Q: The target is Peptidase M15, with this sequence: MRLSKNFTVAEIEHSNTAKRLGIKNEMPEKHLENMQRLITNLIQPMRDALGPIRVTSGYRSKELNRAIGGSNRSQHSKAQALDLQFWSEGKMNNKVIYDWVLNSELEFDQMINEFDFAWIHISLKESNNRKQVLEAYKDNEGDTAYRLI

The starting design is an 86-residue minibinder: PSFDEKFAEVFQELKKEHEEKGVEFTPEIAGFMMEVYEFLKSGELDLAELALAAFLKENPQLSETQREIVKKYFQKLVDFHKKQNQ

Predicted starting complex, target first:
Amino acid sequence: MRLSKNFTVAEIEHSNTAKRLGIKNEMPEKHLENMQRLITNLIQPMRDALGPIRVTSGYRSKELNRAIGGSNRSQHSKAQALDLQFWSEGKMNNKVIYDWVLNSELEFDQMINEFDFAWIHISLKESNNRKQVLEAYKDNEGDTAYRLI
Amino acid sequence: PSFDEKFAEVFQELKKEHEEKGVEFTPEIAGFMMEVYEFLKSGELDLAELALAAFLKENPQLSETQREIVKKYFQKLVDFHKKQNQ
Repeated sequence: MRLSKNFTVAEIEHSNTAKRLGIKNEMPEKHLENMQRLITNLIQPMRDALGPIRVTSGYRSKELNRAIGGSNRSQHSKAQALDLQFWSEGKMNNKVIYDWVLNSELEFDQMINEFDFAWIHISLKESNNRKQVLEAYKDNEGDTAYRLI
Repeated sequence: PSFDEKFAEVFQELKKEHEEKGVEFTPEIAGFMMEVYEFLKSGELDLAELALAAFLKENPQLSETQREIVKKYFQKLVDFHKKQNQ
């Protein structure tokens, strides 16, 4: 089943951990609607502009999310988020995604620069999108925190 | 340093060692390190160790050098995680 020209349900539901643990990782109808919105309104336009985008983490059922220790409030479990990487000429350059989103006029809820561009987390909700851009920094106590840009 | 800071450091060192040893840093290796981060952050050491064994089995195309680098940096994260939870 296709979500768009370049993205399929199978790709979004794929998880090596789910396969290893025998966990069913399939989007029910409401979550499929959320992912359709994210793909159609943001990720496919990004793909059209930049070329191939690798989805490194997609939908996480509640069972899968629990198994990997994810937050109960994870946007991945609501099918509202993807973790993405951009690979070009054999090299990873995720800043390309980050910069493109910042310069677009498209809606998004959160974009997070994970671990100095190791991957980009991006989300879109049905409404009340915050357009939050977050980067890690070290607070005065030496703990990792996130700040709005 | 926090675990997040340690992971960021380890991830960059892993990338650099691939370059230094003339082997390819691949999307599969990057994805594995992300998976390890998630397991260790959540206290799931047993799942992280299972993931390493499975990753090496599922990726027979990796050279011995790539396997050594992955194992080395996996162990650095595990050692740091164990130290923080003592």

How does it sit on the target?

A: The predictions don't settle on a placement, so there are no starting contacts to describe. All the structures and binding effects discussed here are computed, not measured.

Q: Claim: the mutant with F25D and S42R binds better than the start. Agree or disagree?

A: Disagree; it is predicted to bind worse, so the start remains the running best. A binder loop trades an aromatic ring for an acid, and helix 2 gains a long, positive side chain. Neither design is reliably placed, and the two effects can't be separated.

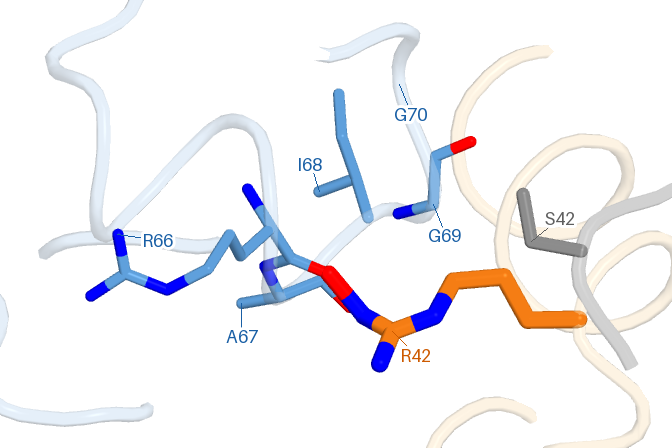
S42R near target A67, I68 and G69, with the old side chain gray, the new one orange and target residues blue. Each close-up shows one of several predicted models, with close polar atoms joined by dashes; the text counts only contacts that most of the models share.

Q: What would you expect from S42N alone?

A: Expect stronger binding, probably. The binder now takes a definite position, with N42 hydrogen-bonding to the backbone of target I68 and resting against G69. An amide reaches farther than serine's hydroxyl, which may suit this exposed backbone. S42N is carried forward.

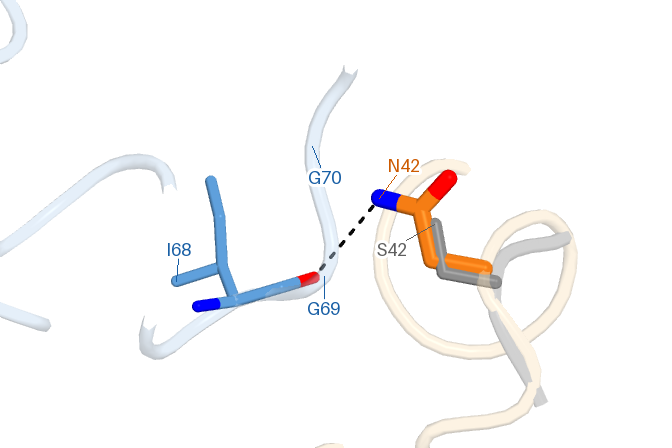
S42N beside target I68, G69 and G70.

Q: If E28K were made, would you call the result a stronger or weaker binder?

A: Weaker, by prediction, so E28 stays. This helix 2 glutamate only grazes target R54, but with lysine the binder's placement becomes uncertain. Repulsion between two positive side chains is a plausible cause.

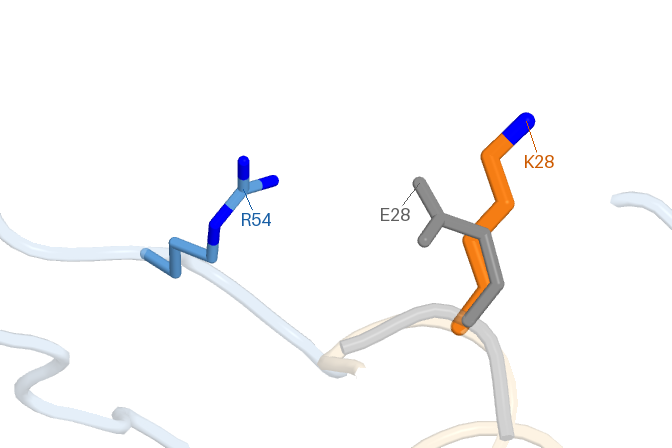
E28K beside target R54.

Q: Claim: E44R improves on the running best. Agree or disagree?

A: Agree, it is modelled to bind better, and it is kept. The binder's loop glutamate lies against target I68, whereas arginine donates a hydrogen bond to the backbone of target A67. That apparently outweighs losing the bond between binder E35 and target T17.

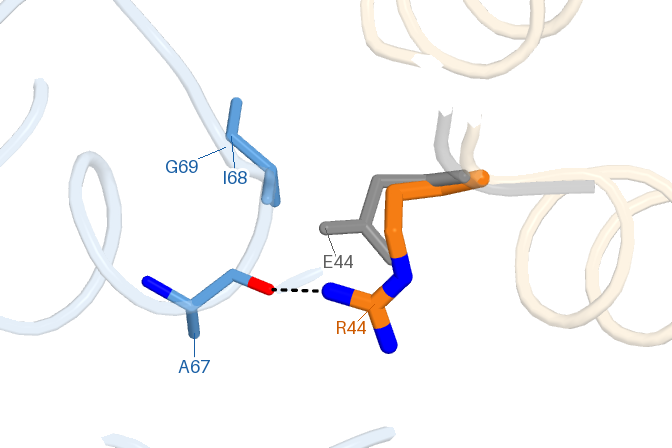
E44R near target A67, I68 and G69.

Q: What would you expect if Y37D were applied?

A: Expect weaker binding, likely. From helix 2, the tyrosine packs against target F115 and W119, while aspartate hardly reaches W119. A short, charged group seems a poor partner for these rings. New hydrogen bonds from binder E5 and E35 to target T144 and T17 don't compensate, and Y37 stays.

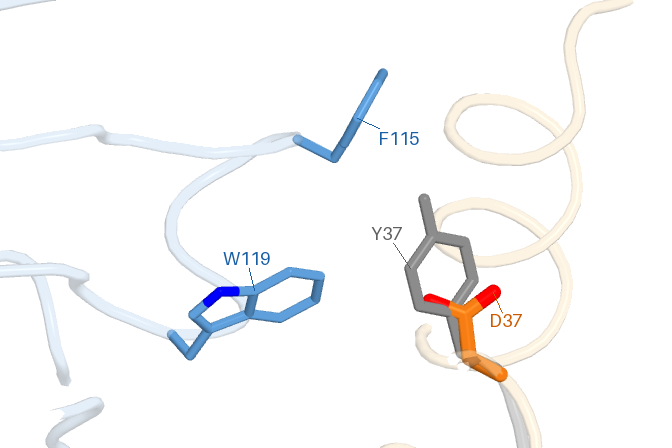
Y37D beside target F115 and W119.

Q: Would D4G make a stronger or weaker binder?

A: Neither; predicted binding is comparable, and D4 is retained. In helix 1, aspartate touches target F115 and T144, while glycine just brushes F115. The salt bridge from binder E38 to target R60 also disappears, suggesting that these contacts add little here.

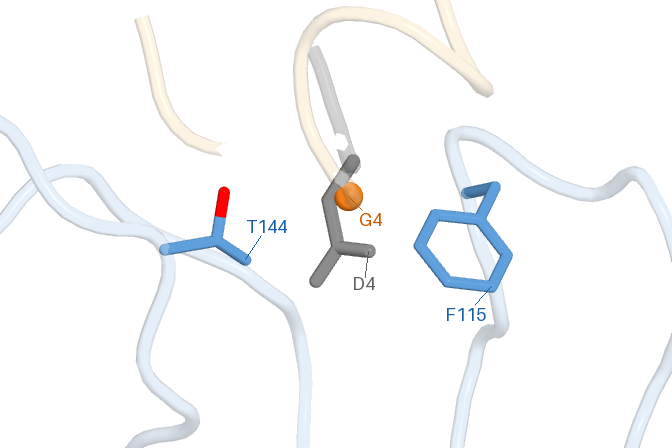
D4G near target F115 and T144.

Q: Claim: Y37E with E58W beats the running best. Agree or disagree?

A: Disagree; it is computed to bind far worse, with no dependable placement, and is dropped. It gives up both the tyrosine's packing against target F115 and W119 and the salt bridge from E58, in helix 3, to target R20. Y37D makes position 37 a suspect, but either replacement could contribute.

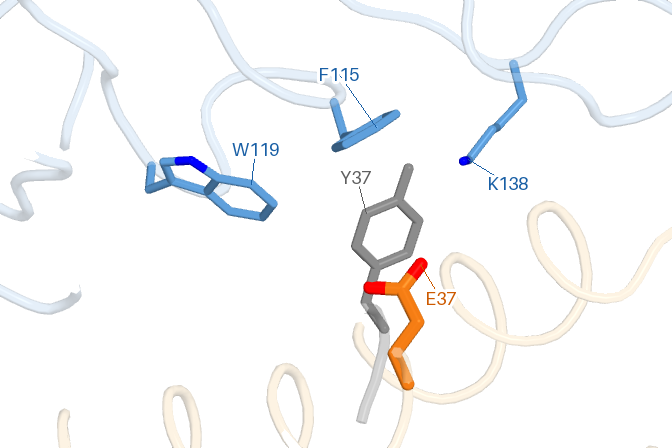
Y37E near target F115, W119 and K138.

Q: What would you expect from A51Q?

A: Expect weaker binding, likely, so A51 stays. This helix 3 alanine scarcely meets target R20. Glutamine hydrogen-bonds to it, but binder E35 loses its salt bridge to that arginine, and binder L47 loses contact with target L21. The new bond may displace more valuable interactions.

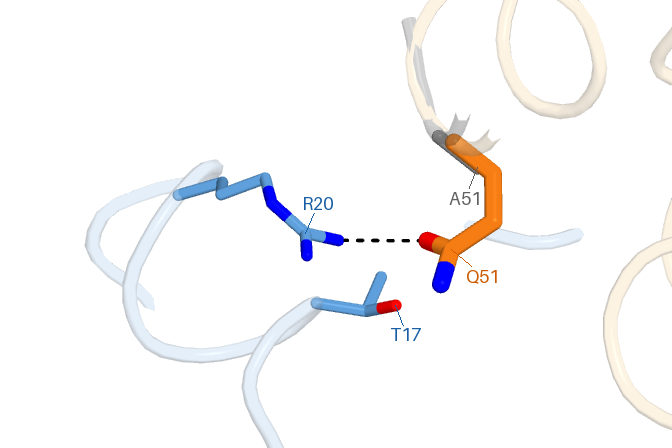
A51Q beside target T17 and R20.

Q: If E35L were made, would the binder be stronger or weaker?

A: Much weaker in the predictions, and it is set aside. Leucine cannot replace the salt bridge from this helix 2 glutamate to target R20, and the binder no longer has a clear position. That charge pair probably helps anchor it.

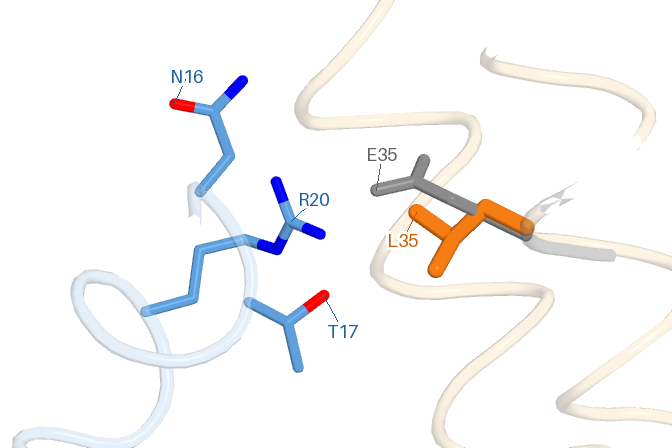
E35L near target N16, T17 and R20.

Q: Claim: the E5S mutant is a better binder than the running best. Agree or disagree?

A: Agree, predicted binding improves, and S5 is carried forward. The helix 1 glutamate forms a salt bridge with target K138. Serine instead nestles against target D143 and T144, hydrogen-bonding to both the backbone and side chain of T144. A short polar group seems to fit this strand more closely.

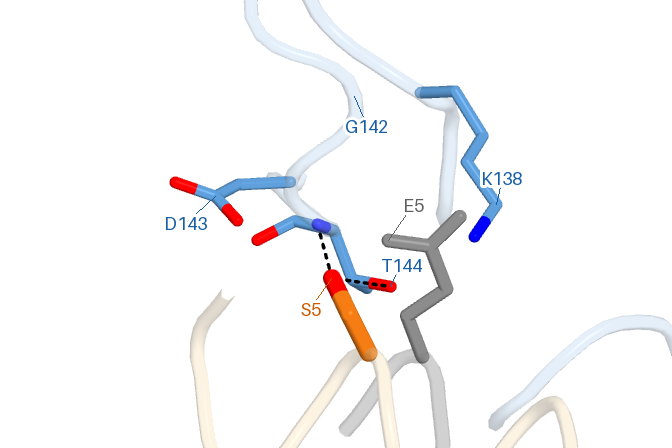
E5S among target K138, G142, D143 and T144.

Q: What would you expect if K83E were applied?

A: Expect roughly unchanged binding. Neither side chain at this helix 4 position keeps contact with the target, which likely explains why reversing the charge matters so little. K83 stays.

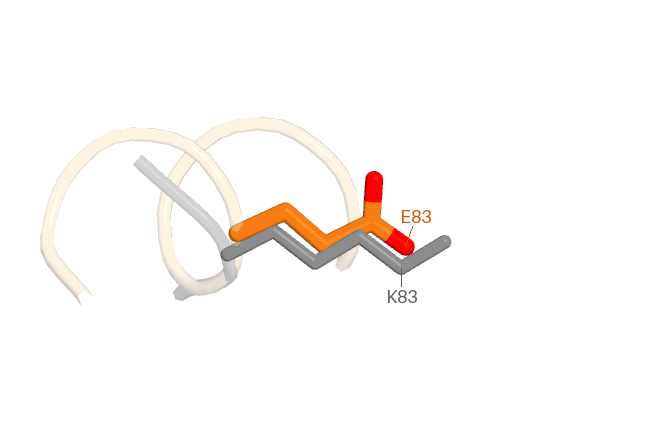
K83E, with no target residue close enough to draw.

Q: Would F25W together with E38F give a stronger or weaker binder?

A: Weaker, as modelled, so neither is kept. Either ring at loop position 25 lies against target W87. In helix 2, F38 exchanges a salt bridge with target R60 for a glancing touch on I68. Binder K15 also loses target M92, and binder N42 loses its backbone bond, although E35 regains target T17. With D4G having lost the R60 bridge harmlessly, that loss alone is a doubtful explanation.

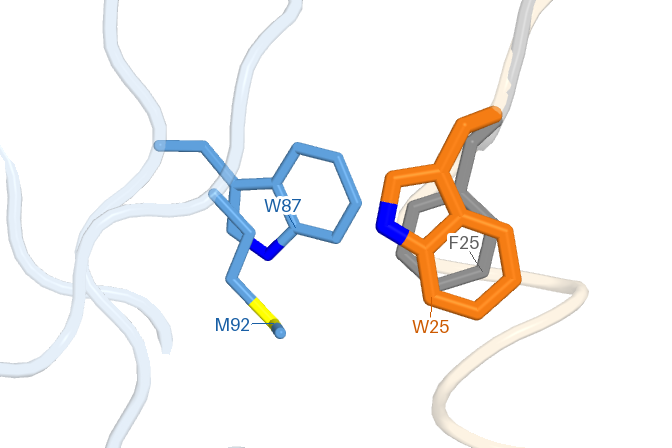
F25W beside target W87 and M92.

Q: Claim: R44F binds better than the running best. Agree or disagree?

A: Disagree; the prediction is far worse, and R44 stays. Phenylalanine packs against target A67 and I68, but its ring cannot make arginine's hydrogen bond to the A67 backbone. Binder L47 also loses contact with target I68, so the rigid ring may disturb neighbouring packing.

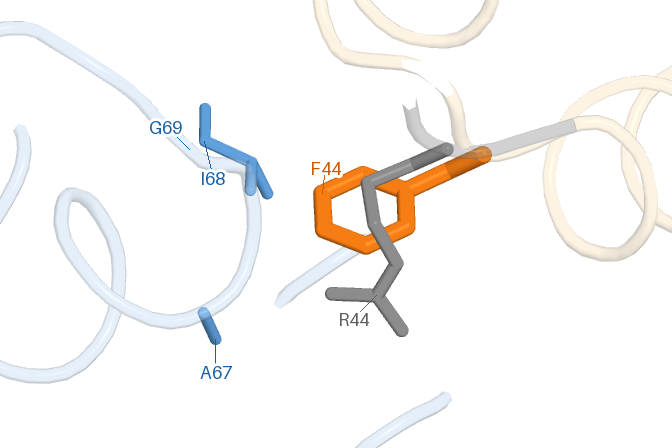
R44F near target A67, I68 and G69.

Q: What would you expect from A51Q now that the binder carries S5?

A: Expect weaker binding again. Glutamine once more bonds to target R20 while binder E35 loses its salt bridge. This time L47 loses nothing, which strengthens the inference that competition for R20 is the problem. Alanine stays.

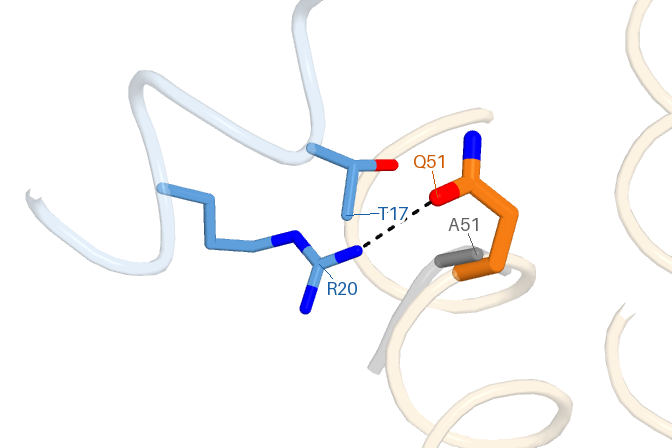
A51Q with target T17 and R20.

Q: If A8F were made, would you call the result stronger or weaker?

A: Neither; it is computed to be comparable, and is not adopted. The helix 1 alanine touches target F115, and phenylalanine extends to D116 and K138 as well. Binder S5 gains a hydrogen bond to target D143. The contacts don't explain why these additions bring no benefit.

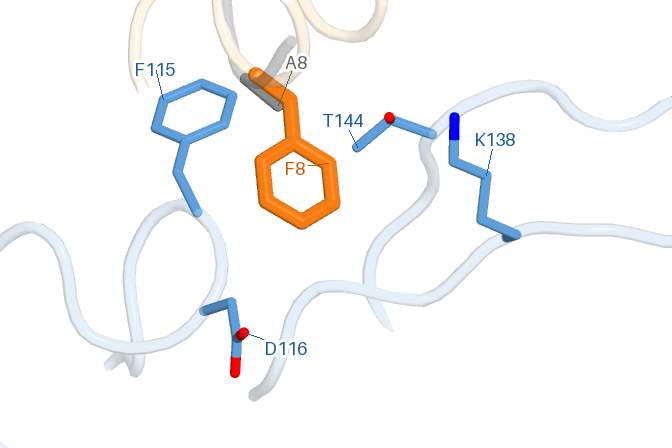
A8F among target F115, D116, K138 and T144.

Q: Claim: A8G improves on the running best. Agree or disagree?

A: Agree, it is predicted to bind better, and it is kept. Glycine has less contact with target F115 than alanine does, but binder Q12 now hydrogen-bonds to the F115 backbone. Binder S5 gains bonds to target K138 and the G142 backbone, while its bond to the T144 backbone goes, as does binder N42's to target I68. Since phenylalanine is tolerated, simple crowding is unlikely; glycine may let helix 1 settle differently.

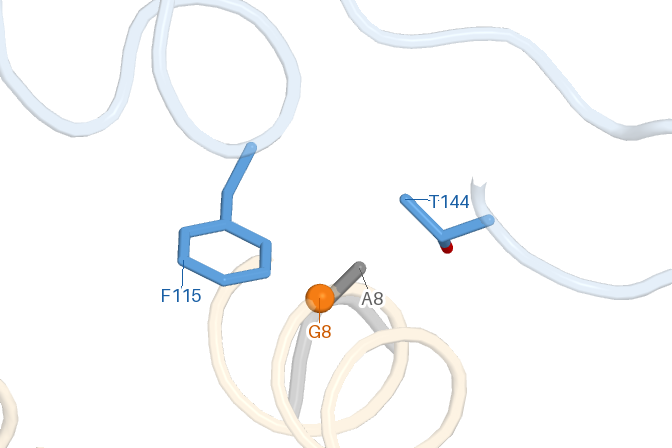
A8G near target F115 and T144.

Q: What would you expect from R44K combined with F55L?

A: Expect about the same binding, so the running best stands. Lysine leans on target I68 instead of bonding to the A67 backbone. In helix 3, position 55 loses its faint contact with target R20, and E58 loses its salt bridge there. Hydrogen bonds regained by binder E35 and N42, to target T17 and the I68 backbone, may offset this.

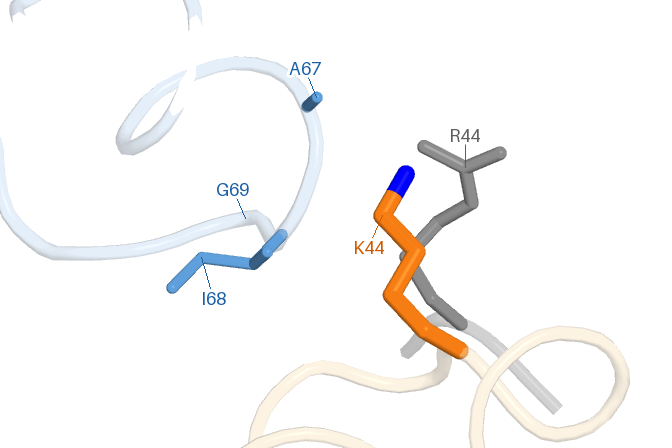
R44K beside target A67, I68 and G69.

Q: With M34Q and F39L together, is the binder stronger or weaker?

A: Stronger, by prediction, and both helix 2 replacements are kept. Methionine packs against target T56 and W119; glutamine, of similar length, holds the W119 contact and hydrogen-bonds to T56 and D83. Leucine keeps phenylalanine's contact with target I68 but leaves T17, which now bonds to binder E35. Binder R44 gains packing against I68 as binder E38 loses it. Better pairing of polar groups is a plausible reason, though neither replacement can take the credit alone.

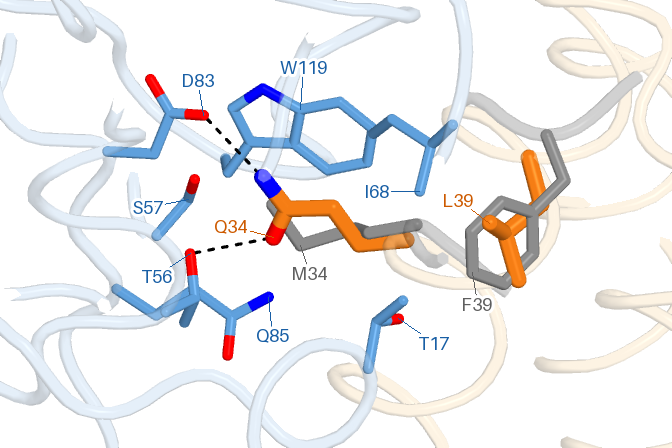
M34Q and F39L among target T17, T56, I68, D83 and W119.

Q: Which design is best overall?

A: The one carrying E5S, A8G, M34Q, F39L, S42N and E44R. It is predicted to bind far better than the start, with a confidently modelled interface. Its sequence is: PSFDSKFGEVFQELKKEHEEKGVEFTPEIAGFMQEVYELLKNGRLDLAELALAAFLKENPQLSETQREIVKKYFQKLVDFHKKQNQ

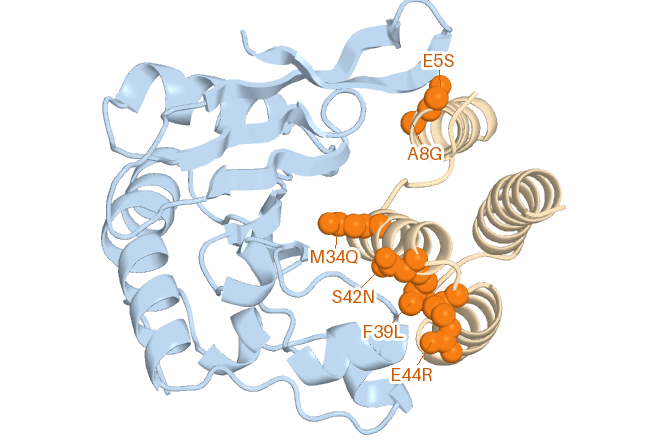
The final complex, with the target pale blue, the binder pale orange and side chains that differ from the start as orange spheres.

Q: What does this target want from a binder?

A: The predictions favor an aromatic side chain at binder position 37, against target F115 and W119, and an acid at 35, paired with target R20. Binder F7, F11 and F25 add packing across target F115, W119, M92 and W87, though no mutant isolates their contributions.

Around that core, they favor hydrogen-bonding side chains of suitable reach: serine at 5 beside target K138 and T144, and asparagine at 42 and arginine at 44 along target A67 to G69. Glycine is preferred at 8, and glutamine at 34 with leucine at 39 is favored as a pair.

They argue against an acid at binder position 37, leucine at 35, lysine at 28 near target R54, phenylalanine at 44, and a glutamine at 51 that appears to compete for target R20. An added contact is best judged together with what its neighbours gain or lose.